The target is a bacterial HAD hydrolase family protein.

Target sequence: MRYIIDLDGTICDLKEPNQCYSEVKPKKNVKEALQKIVDRGDTIIIFTARHMKTCENNVELVEERIGEITKKWLNRYEIPYDQLIFGKPYGDVYIDDLAYKFKGWDEFIKDNSFEIDNFEELKK

Starting minibinder sequence: SRLMRELAELRERMERIAAKNPDAEPRLENFIAEVRANAGDLAALADILDQYTSIAIEMEYPDEDQ

All structures and binding effects described here are computed, and none has been measured.

What does lysine in place of Ser54, in the binder's third helix, do to the starting design? Predicted affinity is lower. The serine rests against the target's Ile69, whereas the lysine design cannot be placed reliably on the target. A long, charged side chain probably fits poorly beside that hydrophobic residue. The starting design remains the parent, the best so far and the basis for the next mutation.

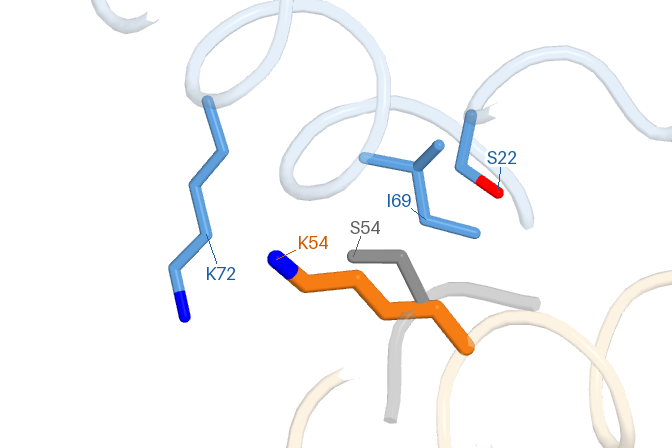
Lysine in place of Ser54 near target Ser22, Ile69 and Lys72, with the old side chain gray, the new one orange and target residues blue. In every panel, a dashed line is a polar contact in that particular model; the text goes by what most predictions agree on, which may be fewer bonds.

How does valine in place of Ser54 compare with the parent? Computed binding goes down, and the binding geometry becomes uncertain. Valine could suit the target's Ile69 chemically, but it branches close to the backbone and may need more room than serine.

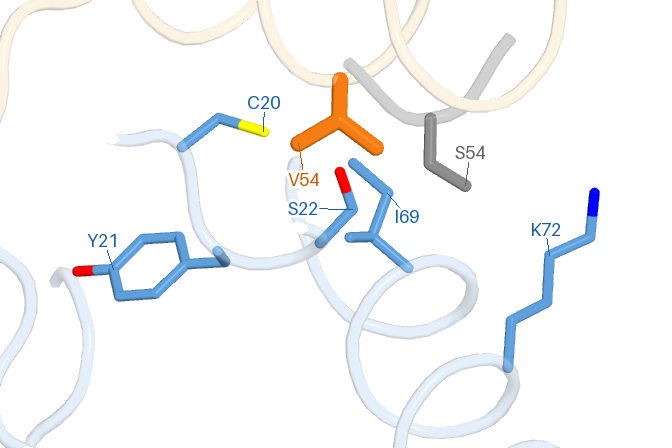
Valine in place of Ser54, with target Cys20, Tyr21, Ser22, Ile69 and Lys72.

What follows from glycine in place of Gln51, a turn earlier in the same helix? Predicted affinity is about the same, and the parent stays. The glutamine only grazes the target's Ser22 and Arg76, so there seems little to lose. Glycine makes no lasting contact, although elsewhere binder Asp63 now touches target Lys15, and the backbone of binder Asp65 gains a hydrogen bond to target Thr54.

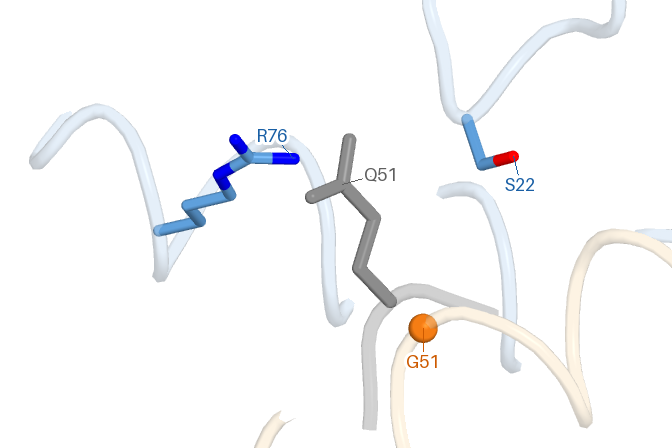
Glycine in place of Gln51, with target Ser22 and Arg76.

What about valine in place of Glu58, further along the third helix? This design has lower predicted affinity and no dependable placement. The glutamate lies against the target's Cys20, Tyr21 and Ile69, and hydrogen bonds to the backbone of Tyr21 and Ser22 and to the Ser22 side chain. Valine's short hydrocarbon side chain cannot form those bonds, which likely explains the loss.

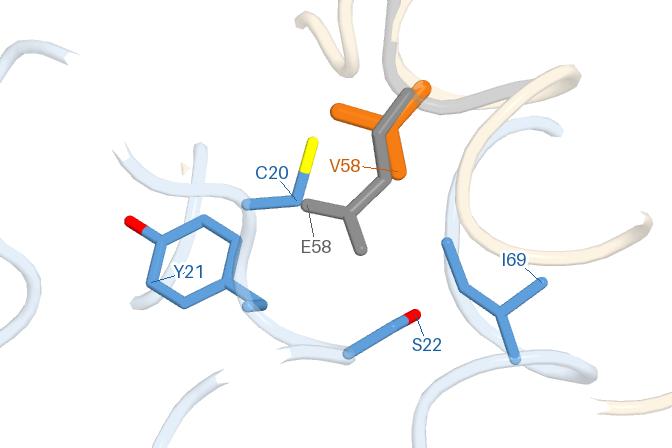
Valine in place of Glu58, overlaid on the parent's pose, with target Cys20, Tyr21, Ser22 and Ile69.

How does the binder fare with methionine in place of Ala24, in its second helix? Computed binding goes up, and this design becomes the parent. Neither residue keeps in touch with the target, so the contacts do not explain the gain.

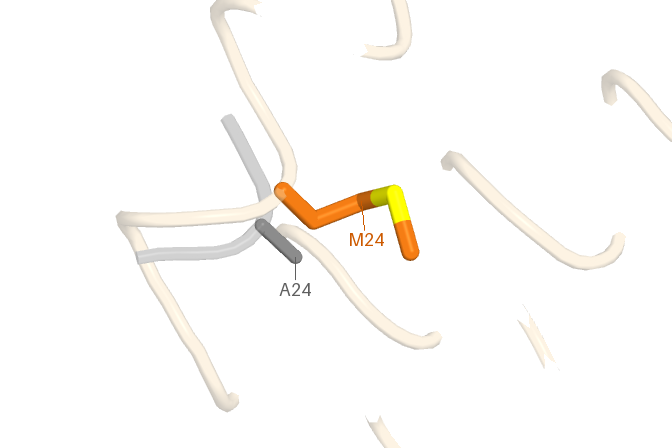
Methionine in place of Ala24, with no target residue near enough to draw.

With Met24 carried forward, what does phenylalanine in place of Ser54 do? Predicted affinity is lower. The serine's contact with target Ile69 gives way to an uncertain binding arrangement. As with lysine and valine, size is a plausible cause, since an aromatic ring needs far more space than serine.

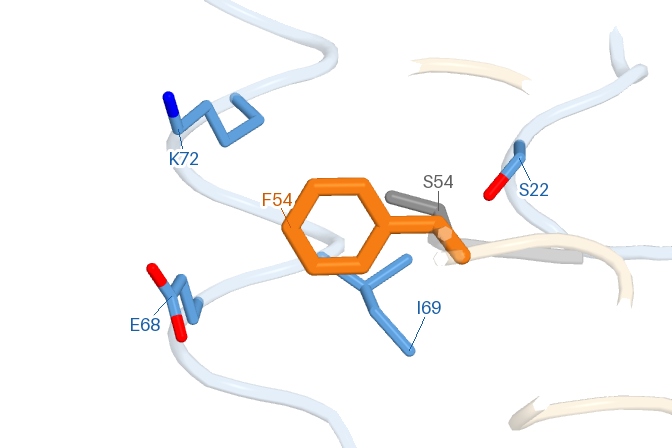
Phenylalanine in place of Ser54, with target Ser22, Glu68, Ile69 and Lys72.

And what does phenylalanine in place of Gln51 do? Predicted affinity is much higher, making this the new parent. In the Met24 design, the glutamine hydrogen bonds to the target's Ser22 backbone and to Arg76. Phenylalanine gives up those bonds and packs against both residues. An aromatic face can pair favorably with arginine's flat, charged group and is easier to remove from water than an amide, which may account for the gain.

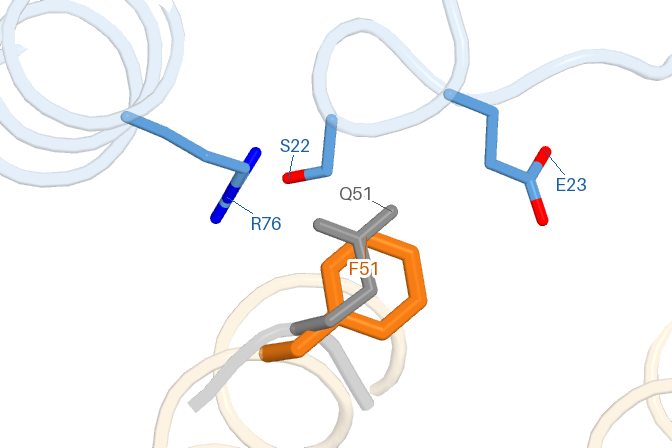
Phenylalanine in place of Gln51, with target Ser22, Glu23 and Arg76.

What is the effect of methionine in place of Arg27, in the second helix? Computed binding goes down. The arginine forms a salt bridge with target Glu23 and a hydrogen bond to the backbone of target Asn18. Methionine merely brushes Glu23, and binder Phe51 also loses its contact with target Arg76. A long side chain apparently falls short here without arginine's charge and hydrogen bond donors.

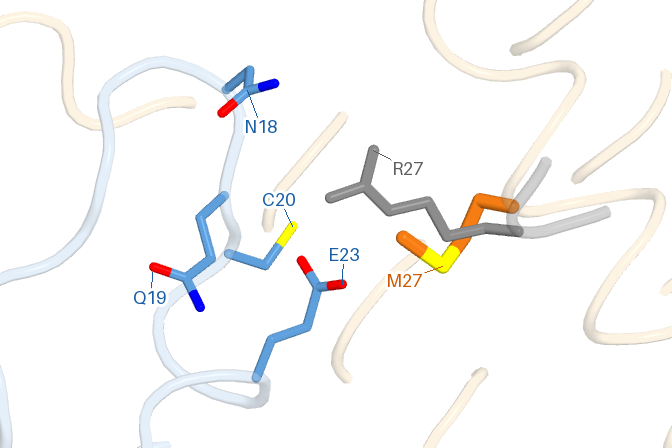
Methionine in place of Arg27, with target Asn18, Gln19, Cys20 and Glu23.

Does arginine in place of Ile55, in the third helix, change the prediction? Computed binding goes down sharply, and no trustworthy pose emerges. The isoleucine packs against the target's Cys20 and Glu23. Although arginine might in principle pair with that glutamate, the position seems to need compact, nonpolar packing.

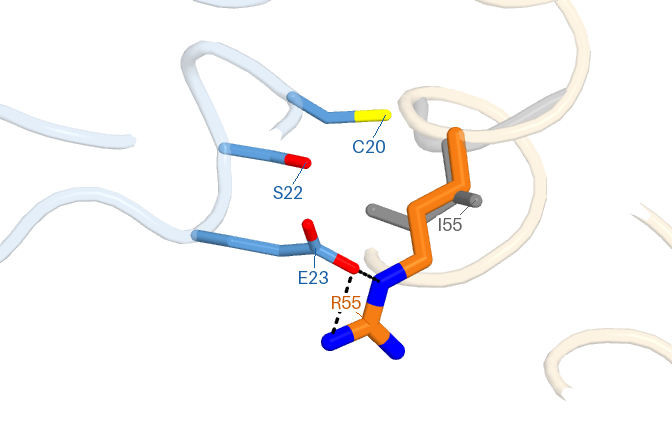
Arginine in place of Ile55, with target Cys20, Ser22 and Glu23.

What happens with phenylalanine in place of Asp63, in the loop after the third helix? The result is lower predicted affinity. The aspartate hydrogen bonds to the target's Tyr21, Thr54 and His51 backbone while nestling against Tyr21 and His51. Phenylalanine only skims Thr54. Binder Glu58, Glu64 and Asp65 also lose contacts with target Ile66, Thr54 and Lys53, respectively, suggesting that the aspartate anchors this end of the binder.

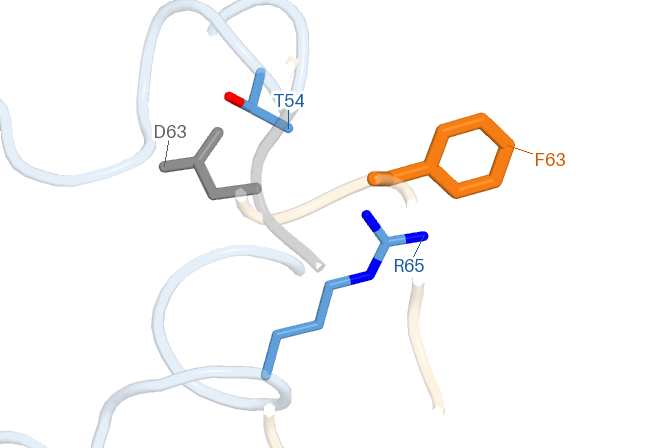
Phenylalanine in place of Asp63, with the parent overlaid on the new pose, beside target Thr54 and Arg65.

How does a design with leucine in place of Ser54 fare? Its predicted affinity is much lower. Leucine lies against target Lys72 instead of Ile69, and binder Ile57, Glu58 and Tyr61 lose their packing against target Ile69, Ile66 and Arg65, respectively. Every replacement tried here is larger than serine, so a small residue probably lets the helix sit close to the target.

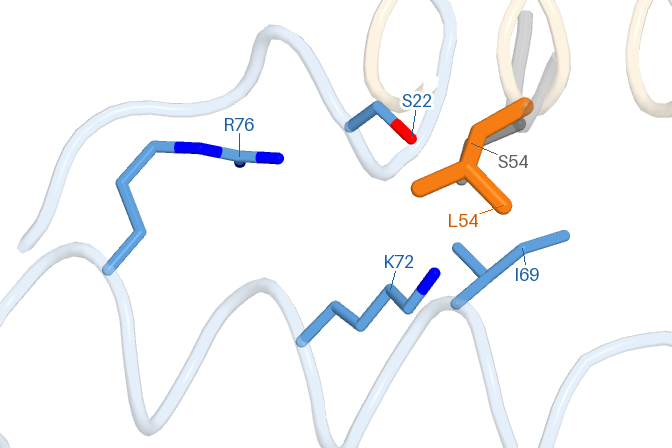
Leucine in place of Ser54, with target Ser22, Ile69, Lys72 and Arg76.

What comes of combining glutamate in place of Asp50, aspartate in place of Phe51 and tryptophan in place of Ile57, all in the third helix, with serine in place of Pro62 in the loop? Computed binding goes down steeply, leaving the binder's position unresolved. In the parent, Asp50 forms a salt bridge with target Lys72, Phe51 covers target Ser22 and Arg76, Ile57 meets target Ile69, and Pro62 lightly touches target His51 and Thr54. Losing the Phe51 ring may contribute, but no single mutation can be blamed.

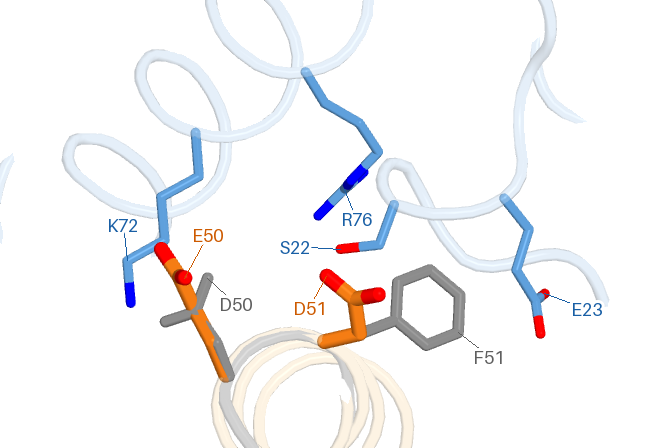
Aspartate in place of Phe51 and glutamate in place of Asp50, overlaid on the parent's pose, with target Ser22, Glu23, Lys72 and Arg76.

What does tyrosine in place of Glu58 do? Predicted affinity is far lower, and the design has no reliable pose. The parent's glutamate fits among target Cys20, Tyr21, Ile66 and Ile69, hydrogen bonding to Tyr21 and Ser22. Tyrosine can hydrogen bond too, but a hydroxyl on a bulky ring is probably a poor substitute for a carboxylate against the target's backbone.

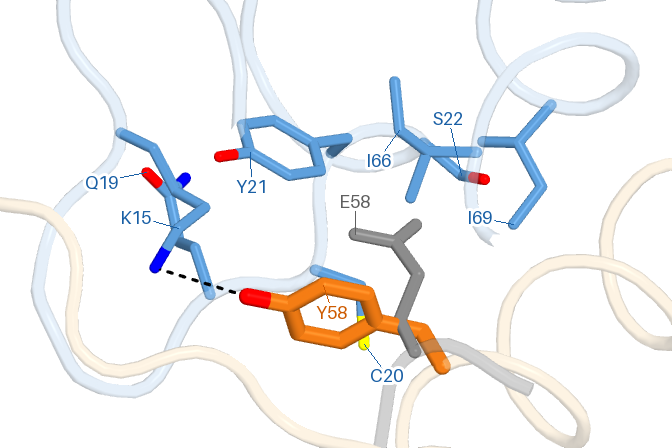
Tyrosine in place of Glu58, with target residues including Cys20, Tyr21, Ser22, Ile66 and Ile69.

What about alanine in place of Asp65, near the binder's end? Computed binding is essentially unchanged, and the mutation is not kept. The aspartate touches target Lys53 and hydrogen bonds to the backbone of Lys53 and Thr54, while alanine scarcely reaches Thr54. Such bonds at a chain end may be worth little more than the bonds to water they replace.

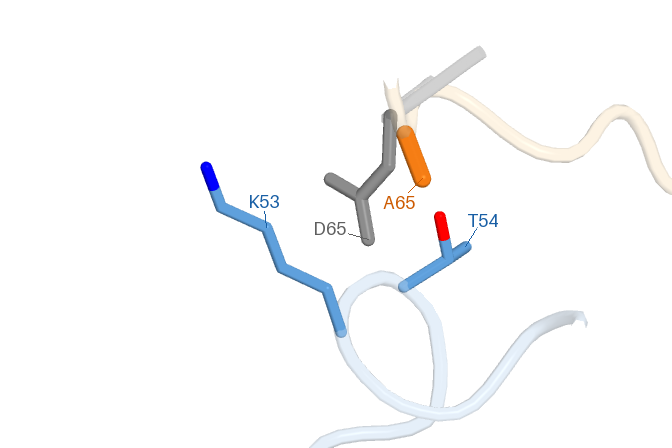
Alanine in place of Asp65, with target Lys53 and Thr54.

What comes of combining glycine in place of Pro22, in the second helix, with alanine in place of Leu42, glutamate in place of Thr53 and tyrosine in place of Met59, in the third? Predicted affinity is higher, and all four pass into the new parent. Binder Glu53 forms a salt bridge with target Lys72, where threonine had no stable contact, and Tyr59 packs against target Cys20 as methionine did. Binder positions 22 and 42 make no lasting contact before or after, and Glu58 loses touch with target Ile66. The salt bridge is a plausible contributor, but this design does not isolate it.

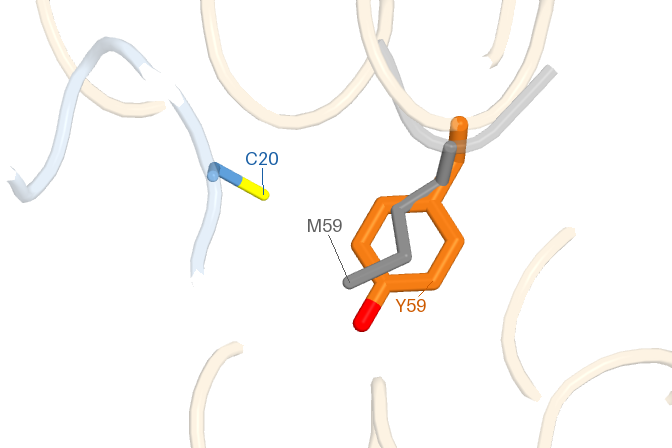
Tyrosine in place of Met59, with target Cys20.

How does this parent respond to leucine in place of Glu58? Computed binding goes down a long way, with no clear placement on the target. Leucine is close to glutamate in size but cannot reproduce its hydrogen bonds to target Tyr21 and Ser22. Taken with valine and tyrosine, this points to the carboxylate as the important feature.

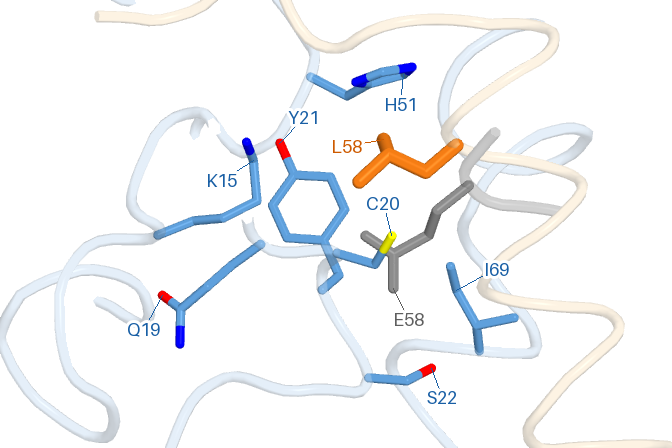
Leucine in place of Glu58, with target residues including Cys20, Tyr21, Ser22 and Ile69.

What is the effect of glutamine in place of Asp63? Predicted affinity is much lower. The aspartate hydrogen bonds to target Tyr21 and Thr54 and sits against Tyr21 and His51, whereas glutamine makes only glancing contact with target Lys15, His51 and Thr54. Since phenylalanine also loses these interactions, the site seems to favor aspartate's short reach, its charge or both.

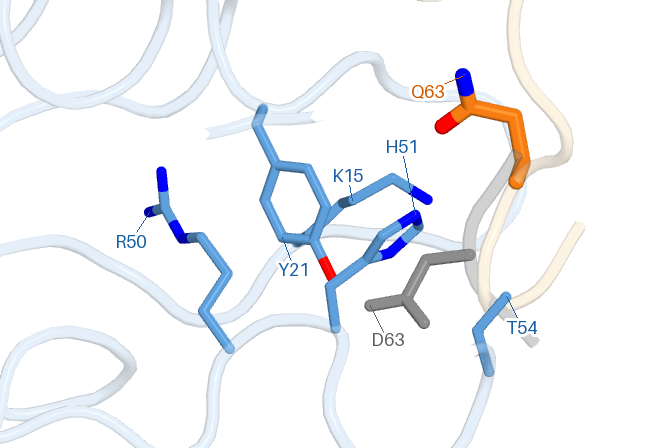
Glutamine in place of Asp63, with target Lys15, Tyr21, Arg50, His51 and Thr54.

What happens with tyrosine in place of Met4, in the first helix, together with leucine in place of Phe51, arginine in place of Glu53 and aspartate in place of Glu64? Computed binding goes down, and the parent stays. Binder position 4 has no steady contact either way, Leu51 still meets target Ser22 and Arg76, and Asp64 keeps the hydrogen bond from its backbone to target Thr54. However, binder Arg53 loses the salt bridge to target Lys72, and binder Ile55 parts from target Cys20. The charge reversal and the missing aromatic ring could each matter, but their effects cannot be separated.

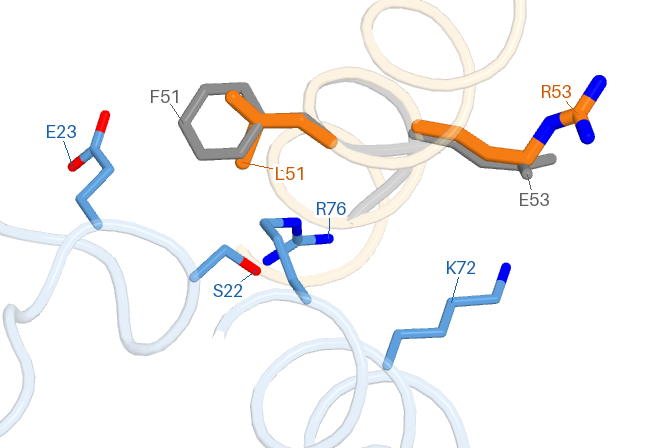
Leucine in place of Phe51 and arginine in place of Glu53, with target Ser22, Glu23, Lys72 and Arg76.

The best design overall carries Gly22, Met24, Ala42, Phe51, Glu53 and Tyr59. Its predicted affinity is much higher than that of the starting design, and its interface is modelled with confidence.

Final minibinder sequence: SRLMRELAELRERMERIAAKNGDMEPRLENFIAEVRANAGDAAALADILDFYESIAIEYEYPDEDQ

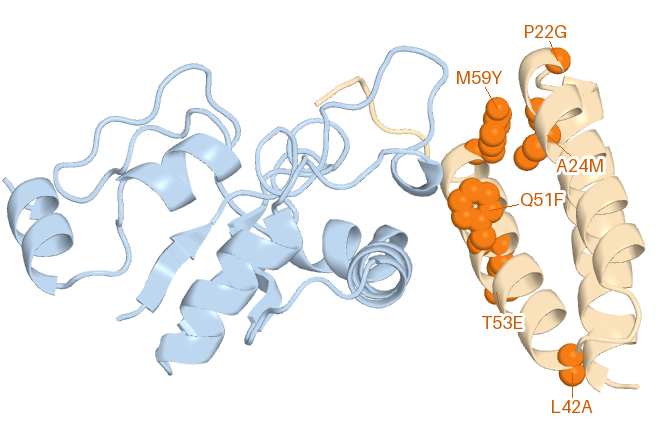
The final complex, with the target pale blue, the binder pale orange and side chains that differ from the start shown as orange spheres.

Against this target, the predictions favor a binder held by its third helix and the following loop, with two acidic anchors: Glu58 at the target's Tyr21 and Ser22, and Asp63 at its Tyr21, His51 and Thr54. They also favor an aromatic ring at binder position 51 against target Ser22 and Arg76, a small serine at 54 beside target Ile69, a nonpolar isoleucine at 55 by target Cys20, and arginine at 27 to pair with target Glu23. Acidic residues at binder positions 50 and 53 complement target Lys72, and binder Ile57, Tyr59 and Tyr61 add packing, though none of these is tested alone. Binder Met24 improves computed binding without a steady contact, while Asp65 appears dispensable. The predictions argue against enlarging binder position 54, putting a long, charged side chain at 55, removing the arginine at 27, or exchanging either acidic anchor for a neutral residue, even a polar one.